# Designing a minibinder against a leucine-rich repeat surface

The target is a leucine-rich repeat domain-containing protein from Bacteroides. Its site poses a mixed chemical problem. A strand, Ser14 to Ile17, offers backbone to pair with. Around it lie greasy or aromatic side chains (Tyr6, Leu12, Ile21, Pro25, Phe29), positive charges (Lys5, Lys22, Arg23) and a polar loop, Gly18 to Gly20. A binder has to satisfy all three without burying a charge or leaving a greasy patch bare.

Structures and outcomes here all come from a prediction model; no experiment has tested them.

Target sequence: MTGCKYQNCSGLTSIVIGNGIKRLPTYVFGGCTSLSSIIIPANVETIETKAFKDCSALKEIHVKNPLPPTVYDAFSTYSHVVLYVPIGSKEAYQNHSIWGKFSTIIEE

Starting binder, 80 residues: SKIAYLMEVEGILVMLAVEKITDGGKTYYKIPILAEKDTKKTKELVKDLRKLNDKDLSEKEAKKAIKKFEKIDKKVAKLQ

Structure prediction before any mutation:
């Protein structure tokens, strides 16, 4: 609901998402144009619409949940971003209707 | 540079924003803490960190504050 309050993040170069976070709200990282990499911890179960809108520098997403989180239209692009997923989970992410849009999915 | 640390307390996002500032050859840190909403629980958990709002901190003080925030996050994560 209040994700817009955090959108003043254009100068942020790093975001550390706490392990207790279960949901990334709408637009929470919208406009983080200097963010190149992010770790989405294992307890995140939901990523809301536009959570990463206009993260134009983003190159790597490291998601730690072996089960793909519920995700809406959260990302602006899929072709220049490497999605890193837990060992054994690649097929689940590839077959997901949204996570599977990432052109490069690598287990780590 | 700016680094954001985020945690969630009972569905409420709390952010510690770490900013390193150089002004006149002196380096100090500002570490404002922002909560999506102030509740009894969020206020209690972050009260010591809120005392540092608007203060200019040394690097050592900034590291201590970040450590405290991360300890709170660990504690809250175990309860959920």

The starting binder lays its first strand along the target's. Its Lys2, Ala4 and Leu6 pair backbone to backbone with the target, Leu13 on the second strand covers Tyr6, Ile21 and Pro25, and Asp73 on the second helix reaches the polar loop. Each round places one or more mutations in the baseline, the best design so far.

## Glutamate 8 to arginine, alanine 77 to leucine

If the binder takes on glutamate 8 to arginine and alanine 77 to leucine, its engagement with the target will likely be severely impaired. In the baseline, Glu8 on the first strand rests on the target's Ile21 and hydrogen-bonds to the backbone of Lys22, while Ala77 on the second helix only grazes Gly20. The model finds no reliable placement for the variant. Arg8 would bring positive charge close to Lys22 and Arg23, a possible reason, though Leu77 may share the blame. The baseline stands.

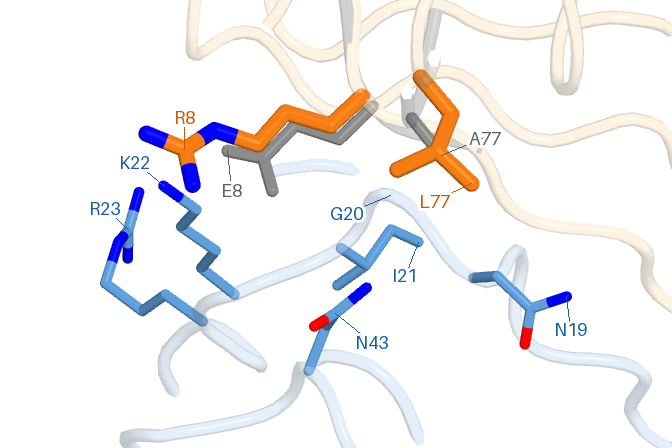
Glutamate 8 to arginine and alanine 77 to leucine near target residues Asn19, Ile21, Lys22 and Arg23, with the old side chains gray, the new ones orange and the target blue. Dashes in these pictures mark polar contacts in a single prediction; some don't hold up in repeat predictions, and the text doesn't count them.

## Serine 1 to threonine, lysine 2 to arginine, alanine 35 to lysine

It seems that serine 1 to threonine, lysine 2 to arginine and alanine 35 to lysine, when placed together in the baseline, are unfavorable to predicted binding. Lys2, at the start of the first strand, sits on the target's Leu12; Arg2 keeps that contact and adds Asn8 and Gly11. Thr1 touches Thr13 as lightly as Ser1 did, and residue 35 has no steady contact either way. The contacts don't explain the loss, and the baseline is unchanged.

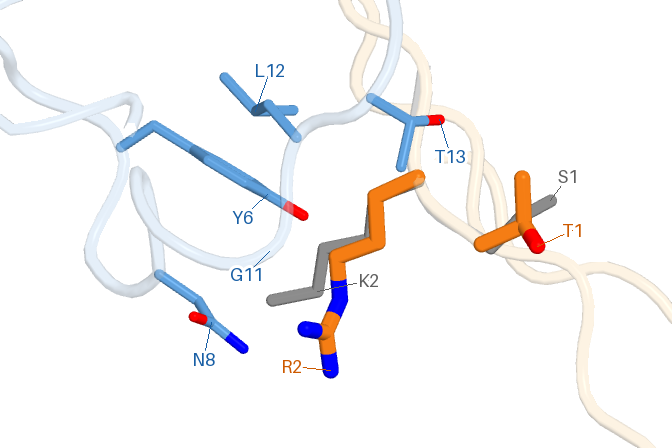
Lysine 2 to arginine and serine 1 to threonine beside target residues Asn8, Gly11, Leu12 and Thr13.

## Leucine 6 to alanine, leucine 34 to glutamate, aspartate 73 to asparagine

One would expect the variant with leucine 6 to alanine, leucine 34 to glutamate and aspartate 73 to asparagine, compared with the baseline, to bind the target more weakly. Ala6 keeps the backbone pairing with the target's Val16 and Gly18 but no longer reaches Phe29. Residue 34 stays at the edge of Tyr6. Asp73 hydrogen-bonds to the backbone of Asn19, and Asn73 merely brushes that loop. Losing the negative charge at 73 may matter, but the three mutations can't be separated here. None is kept.

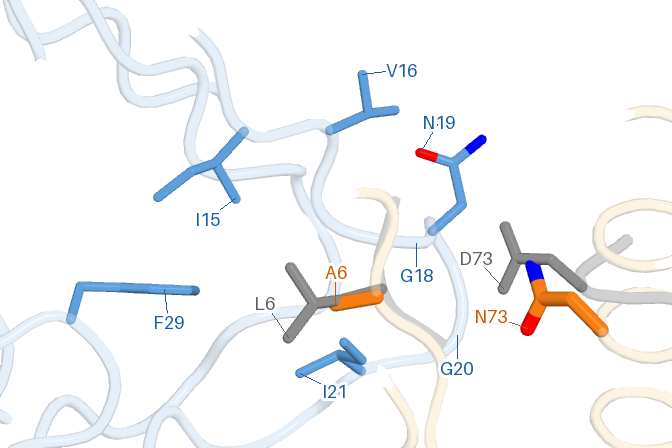
Leucine 6 to alanine and aspartate 73 to asparagine near target residues Val16, Gly18, Asn19 and Phe29.

## Alanine 17 to phenylalanine, leucine 34 to glutamate

With alanine 17 to phenylalanine and leucine 34 to glutamate, the variant's predicted affinity probably rises above the baseline. Ala17, on the second strand, has no steady partner, whereas Phe17 lies against the target's Tyr6. Glu34 moves from the fringe of Tyr6 to that of Gly3 and Lys5, and the binder's Met15 gives up its hold on Tyr6. An aromatic ring meeting another is a likely source of the gain, though Glu34 may contribute. Both mutations carry forward into a new baseline.

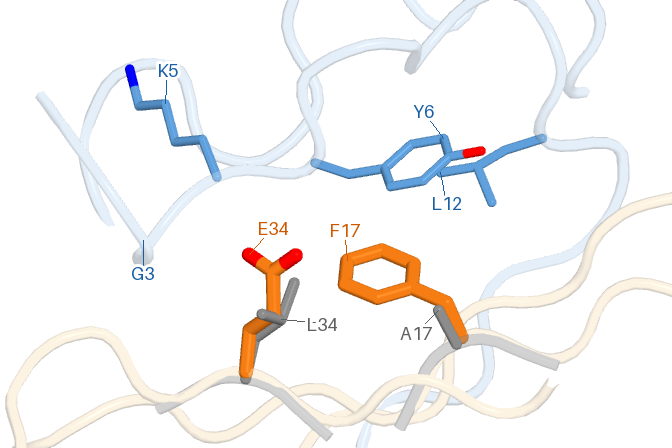
Alanine 17 to phenylalanine and leucine 34 to glutamate around target residues Gly3, Lys5, Tyr6 and Leu12.

## Isoleucine 3 to serine, alanine 4 to leucine, methionine 15 to glutamate

When introduced into this binder, isoleucine 3 to serine, alanine 4 to leucine and methionine 15 to glutamate together improve predicted binding to the target. Ser3 touches Ser14 more lightly than Ile3 did. Leu4 keeps Ala4's contact with Leu12 and backbone pairing with Ser14 and Val16, and adds Tyr6. Glu15, on the second strand, replaces a contact with Cys4 by a salt bridge to Lys5 and a hydrogen bond to Tyr6. The pose shifts, costing Glu8 its contacts with Ile21 and Lys22. Opposite charges at Glu15 and Lys5 plausibly help, but credit is shared. All three carry forward.

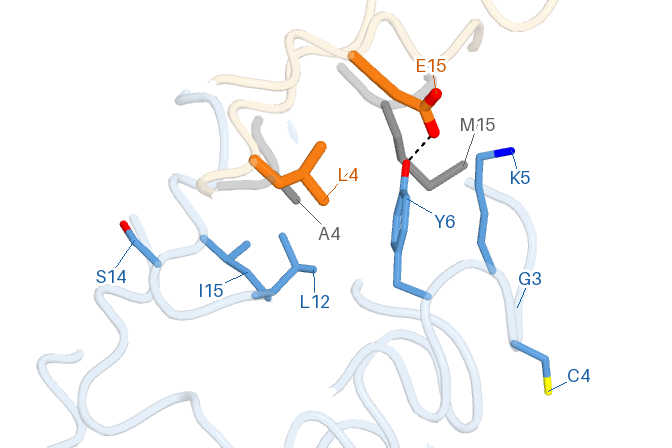
Alanine 4 to leucine and methionine 15 to glutamate near target residues Cys4, Lys5, Tyr6 and Leu12.

## Serine 3 to methionine, leucine 6 to alanine

If the binder takes on serine 3 to methionine and leucine 6 to alanine, its engagement with the target will likely be preserved. Met3 settles on the target's Ser14, which Ser3 only grazes. Ala6 loses Leu6's contacts with Tyr6 and Phe29 but keeps its backbone pairing with Val16 and Gly18. Perhaps the larger side chain at 3 offsets the smaller one at 6. The baseline stays as it is.

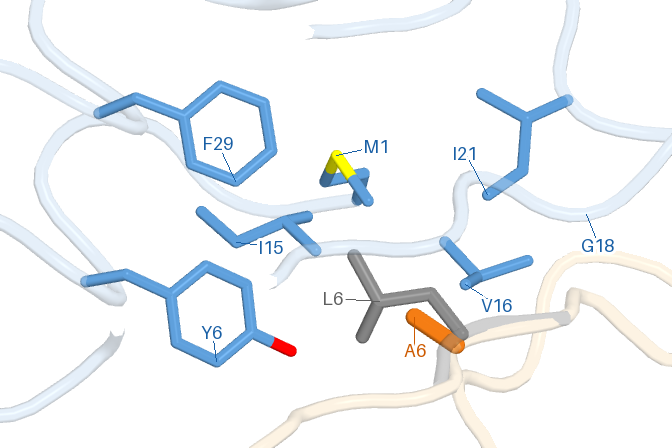
Leucine 6 to alanine near target residues Tyr6, Val16, Gly18 and Phe29.

## Leucine 4 to methionine, glutamate 15 to aspartate

It seems that leucine 4 to methionine and glutamate 15 to aspartate, when placed in the baseline, are inconsequential for predicted binding. Met4 holds the target's Tyr6 and Leu12 and adds Ile15 and Phe29. Asp15 loses the salt bridge to Lys5 and the hydrogen bond to Tyr6, perhaps because its side chain is shorter. The gains and losses may cancel. Neither mutation is adopted.

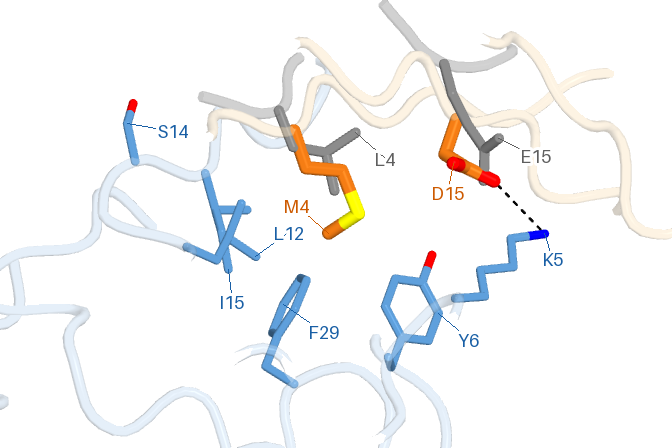
Leucine 4 to methionine and glutamate 15 to aspartate around target residues Lys5, Tyr6, Leu12 and Phe29.

## Leucine 6 to aspartate, methionine 7 to tryptophan, glutamate 8 to phenylalanine

One would expect the variant with leucine 6 to aspartate, methionine 7 to tryptophan and glutamate 8 to phenylalanine, compared with the baseline, to bind the target far more weakly. All three lie on the first strand. Leu6 covers the target's Tyr6 and Phe29, Met7 skims Gly18 and Ile21, and Glu8 hydrogen-bonds to the backbone of Met1. The model can't settle the variant on the surface. Asp6 would put a charge against greasy neighbors, one plausible cause among three mutations. The baseline remains.

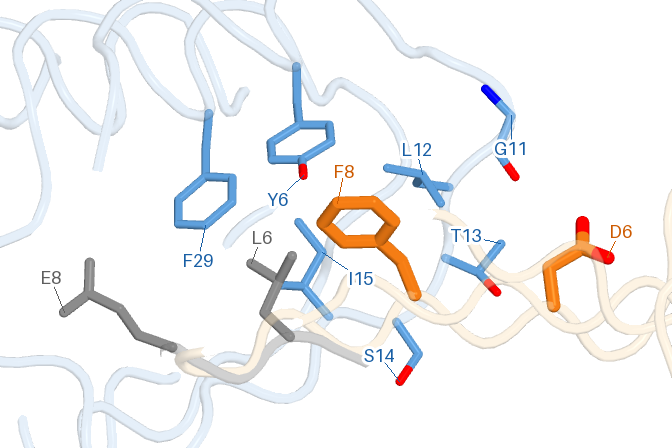
Leucine 6 to aspartate and glutamate 8 to phenylalanine, laid onto the earlier design's pose, near target residues Tyr6, Ile15 and Phe29.

## Serine 3 to methionine, leucine 4 to alanine, leucine 6 to alanine

With serine 3 to methionine, leucine 4 to alanine and leucine 6 to alanine, the variant's predicted affinity probably sinks far below the baseline. Ala4 keeps Leu12 and the backbone pairing but loses the target's Tyr6; Ala6 loses Tyr6 and Phe29. Farther off, Glu15 loses its salt bridge to Lys5. The same changes at 3 and 6, without the one at 4, leave the prediction level, so shrinking Leu4 makes the difference in this setting, probably through lost greasy contact. The baseline is kept.

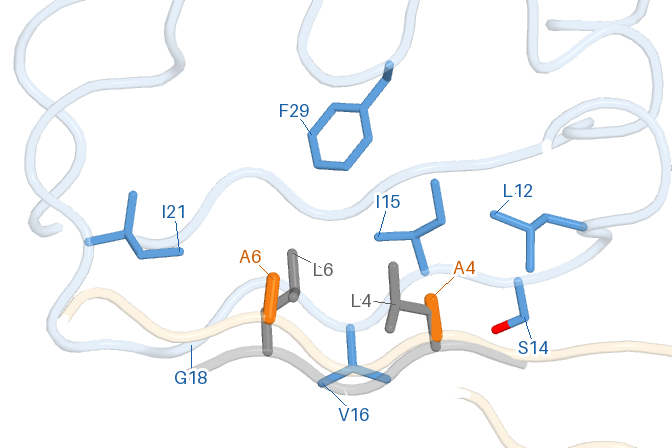
Leucine 6 to alanine and leucine 4 to alanine near target residues Leu12, Ser14, Val16 and Phe29.

## Leucine 6 to glutamine, leucine 13 to arginine, alanine 77 to asparagine

When introduced into this binder, leucine 6 to glutamine, leucine 13 to arginine and alanine 77 to asparagine together greatly impair predicted binding to the target. Gln6 still reaches Phe29 and keeps its backbone pairing. Arg13 trades Leu13's contacts with Lys5 and Tyr6 for Pro25 and a hydrogen bond to the backbone of Arg23, and Asn77 moves from Asn19 to Gly20. The pose shifts, and Glu15 loses Lys5. Arg13 adds positive charge to an already positive area, a possible cause. Nothing carries forward.

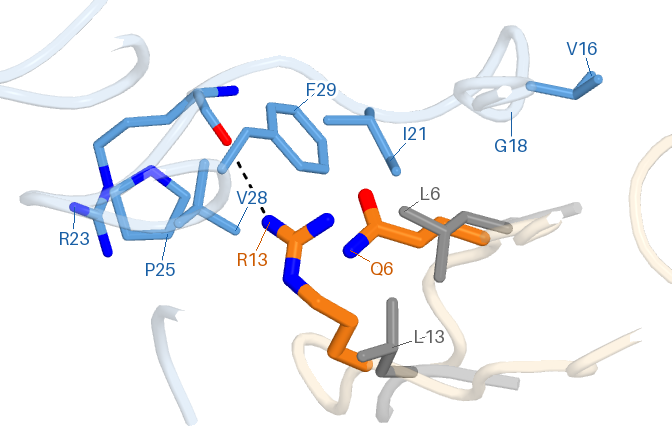
Leucine 6 to glutamine and leucine 13 to arginine near target residues Arg23, Pro25 and Phe29.

## Leucine 4 to lysine, glutamate 15 to valine, phenylalanine 17 to glycine

If the binder takes on leucine 4 to lysine, glutamate 15 to valine and phenylalanine 17 to glycine, its engagement with the target will likely be impaired. Lys4 keeps Leu12 but loses the target's Tyr6. Val15 still covers Tyr6 but can't pair with Lys5, and Gly17 has no side chain to offer Tyr6. Thinner greasy cover over Tyr6 probably contributes, though no single mutation can be blamed. The baseline holds.

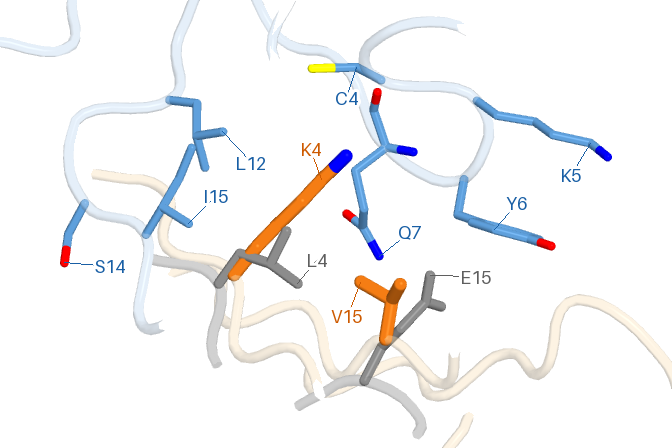
Leucine 4 to lysine and glutamate 15 to valine near target residues Lys5, Tyr6 and Leu12.

## Lysine 2 to asparagine, serine 3 to methionine, aspartate 73 to glutamate

It seems that lysine 2 to asparagine, serine 3 to methionine and aspartate 73 to glutamate, when placed together in the baseline, are favorable to predicted binding. Asn2 stays on the target's Leu12, and its backbone now pairs with Gly11 as well as Thr13. Met3 covers Ser14. Glu73 keeps Gly18 and hydrogen-bonds to the backbone of both Asn19 and Gly20. Glu8 regains Ile21 and Lys22. Glu73 keeps the negative charge that suits this loop, but which mutation brings the gain is unclear. All three join the baseline.

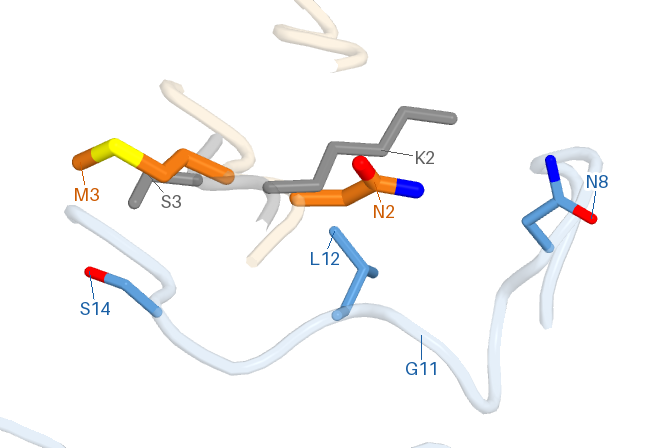
Lysine 2 to asparagine and serine 3 to methionine near target residues Asn8, Gly11, Leu12 and Ser14.

## Asparagine 2 to lysine, leucine 4 to alanine, glutamate 73 to aspartate

One would expect the variant with asparagine 2 to lysine, leucine 4 to alanine and glutamate 73 to aspartate, compared with the baseline, to bind the target far more weakly. Lys2 gives up the backbone pairing with Gly11. Ala4 keeps Leu12 but loses the target's Phe29. Asp73 makes the same contacts as Glu73, so the contacts show no cost there. The smaller side chain at 4 is a likely contributor, in line with its earlier test. The baseline is unchanged.

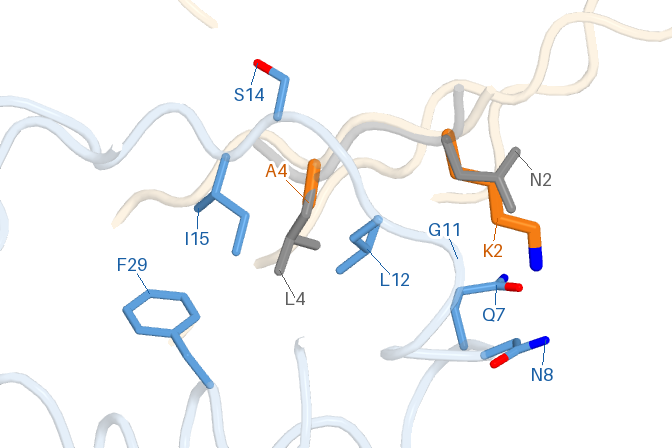
Leucine 4 to alanine and asparagine 2 to lysine near target residues Gly11, Leu12 and Phe29.

## Leucine 6 to tryptophan, glutamate 15 to isoleucine

With leucine 6 to tryptophan and glutamate 15 to isoleucine, the variant's predicted affinity probably sinks far below the baseline. Trp6 spreads over the target's Ile17, Ile21, Leu24, Pro25, Val28 and Phe29, where Leu6 holds only Phe29. Ile15 covers Tyr6 but loses the salt bridge to Lys5 and the hydrogen bond to Tyr6. An uncharged side chain beside Lys5 may explain part of the drop; Trp6's added contacts evidently don't make up for it. The baseline stands.

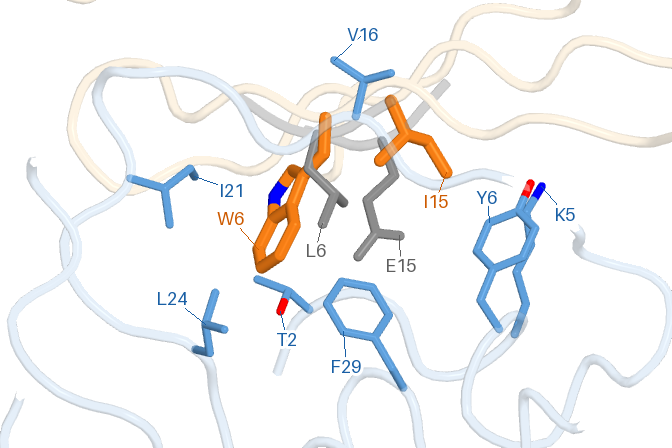
Leucine 6 to tryptophan and glutamate 15 to isoleucine near target residues Lys5, Tyr6, Ile21, Leu24 and Phe29.

## Leucine 6 to alanine, phenylalanine 17 to tyrosine

When introduced into this binder, leucine 6 to alanine and phenylalanine 17 to tyrosine together have no real effect on predicted binding to the target. Ala6 loses the target's Phe29 but keeps the backbone pairing with Val16 and Gly18. Tyr17 rests on Tyr6 and Leu12 just as Phe17 does, presumably because it keeps the aromatic ring. Neither mutation is adopted.

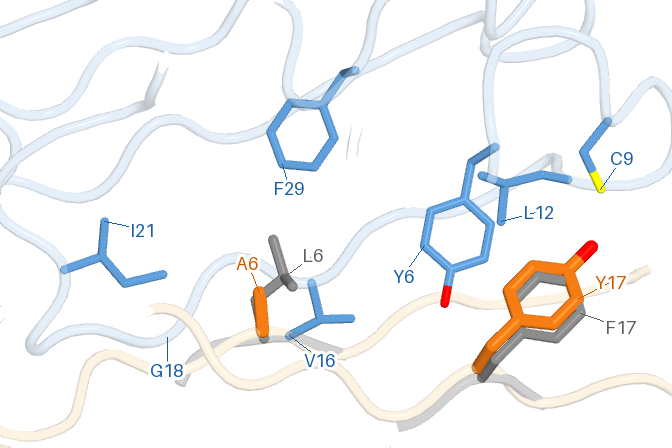
Leucine 6 to alanine and phenylalanine 17 to tyrosine near target residues Tyr6, Leu12, Val16 and Phe29.

## Leucine 4 to methionine, leucine 6 to phenylalanine, leucine 13 to methionine

If the binder takes on leucine 4 to methionine, leucine 6 to phenylalanine and leucine 13 to methionine, its engagement with the target will likely be impaired. Met4 swaps the target's Phe29 for Tyr6, Phe6 adds Ile15 and Val28, and Met13 stays on Ile21 and Pro25. Contacts are largely kept or gained, so they don't account for the loss. The baseline stays.

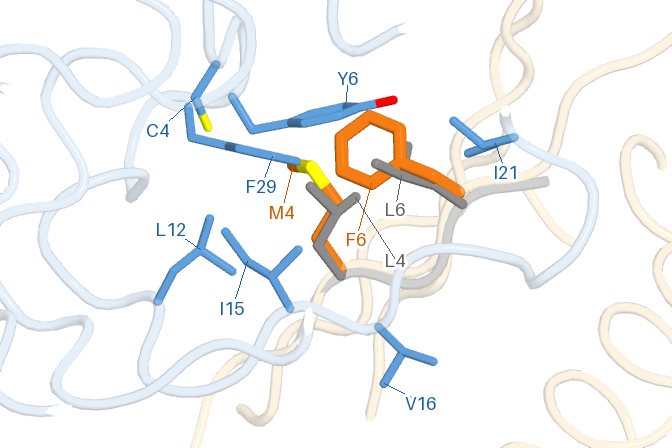
Leucine 6 to phenylalanine and leucine 4 to methionine near target residues Tyr6, Leu12, Ile15 and Phe29.

## Tyrosine 5 to glutamine, leucine 13 to phenylalanine, glutamate 73 to leucine

It seems that tyrosine 5 to glutamine, leucine 13 to phenylalanine and glutamate 73 to leucine, when placed together in the baseline, are strongly unfavorable to predicted binding. Gln5 still sits on the target's Val16, and Phe13 keeps Ile21 and Pro25 while adding Met1. Leu73 keeps Gly18 but loses both hydrogen bonds to the loop backbone, as a greasy side chain must. Glu8 also lets go of Ile21 and Lys22. The loss at 73 is a plausible part of the cause, not a proven one. The baseline is kept.

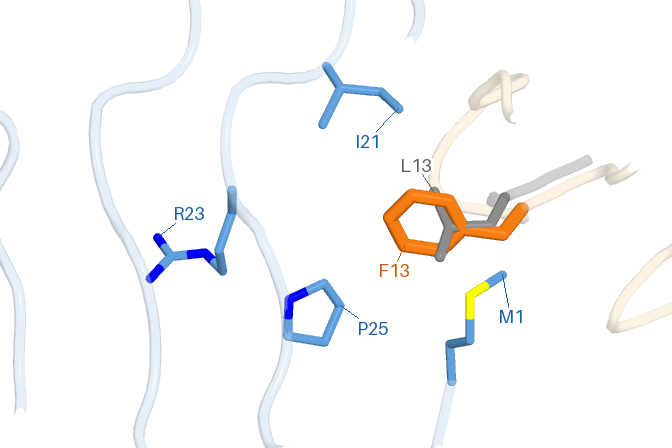
Leucine 13 to phenylalanine near target residues Met1, Ile21, Arg23 and Pro25.

## The best design

The overall best is the baseline set by asparagine 2, methionine 3 and glutamate 73, which also carries leucine 4, glutamate 15, phenylalanine 17 and glutamate 34. It is predicted to bind far better than the starting binder, with a confidently modelled interface.

Final binder: SNMLYLMEVEGILVELFVEKITDGGKTYYKIPIEAEKDTKKTKELVKDLRKLNDKDLSEKEAKKAIKKFEKIEKKVAKLQ

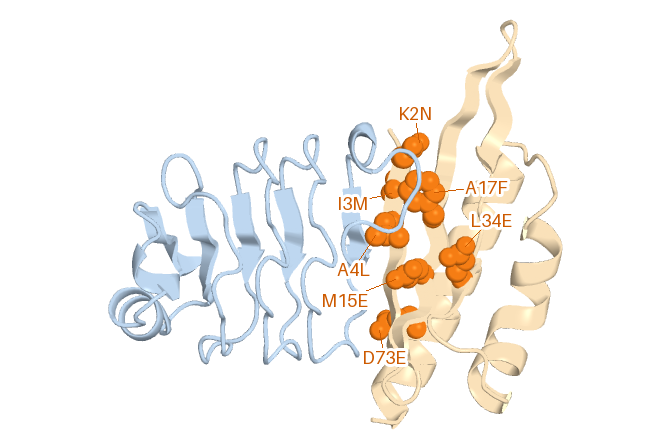
The whole final complex, with the target pale blue, the binder pale orange and the side chains that differ from the start as orange spheres.

## What this target wants from a binder

The predictions favor a first strand that pairs with the target's backbone from Gly11 to Gly18. Within it, position 4 has the clearest evidence: it wants a greasy side chain the size of leucine, and alanine costs a great deal. Methionine passes in one pairing and appears in a losing set in another. Position 6 is more forgiving than its central place suggests. Alanine is tolerated in two pairings, while aspartate, glutamine, phenylalanine and tryptophan appear only in losing combinations.

On the second strand, position 15 favors an acid facing Lys5; valine and isoleucine appear only in weaker variants. Position 17 favors an aromatic ring against Tyr6, whether phenylalanine or tyrosine. Leucine is the safest choice at 13, since arginine, methionine and phenylalanine all come with losses, though never alone.

Around the polar loop, an acid at 73 looks best, with asparagine and leucine both in losing sets. Glutamate at 8 is worth keeping near Lys22 for the same tentative reason. Asparagine 2 and methionine 3 belong to a winning set, but their separate worth is unknown.

Above all, avoid shrinking position 4, placing positive charge near Lys22 and Arg23, and trusting added contact alone: several variants touch more of the target and are still predicted to bind it less well.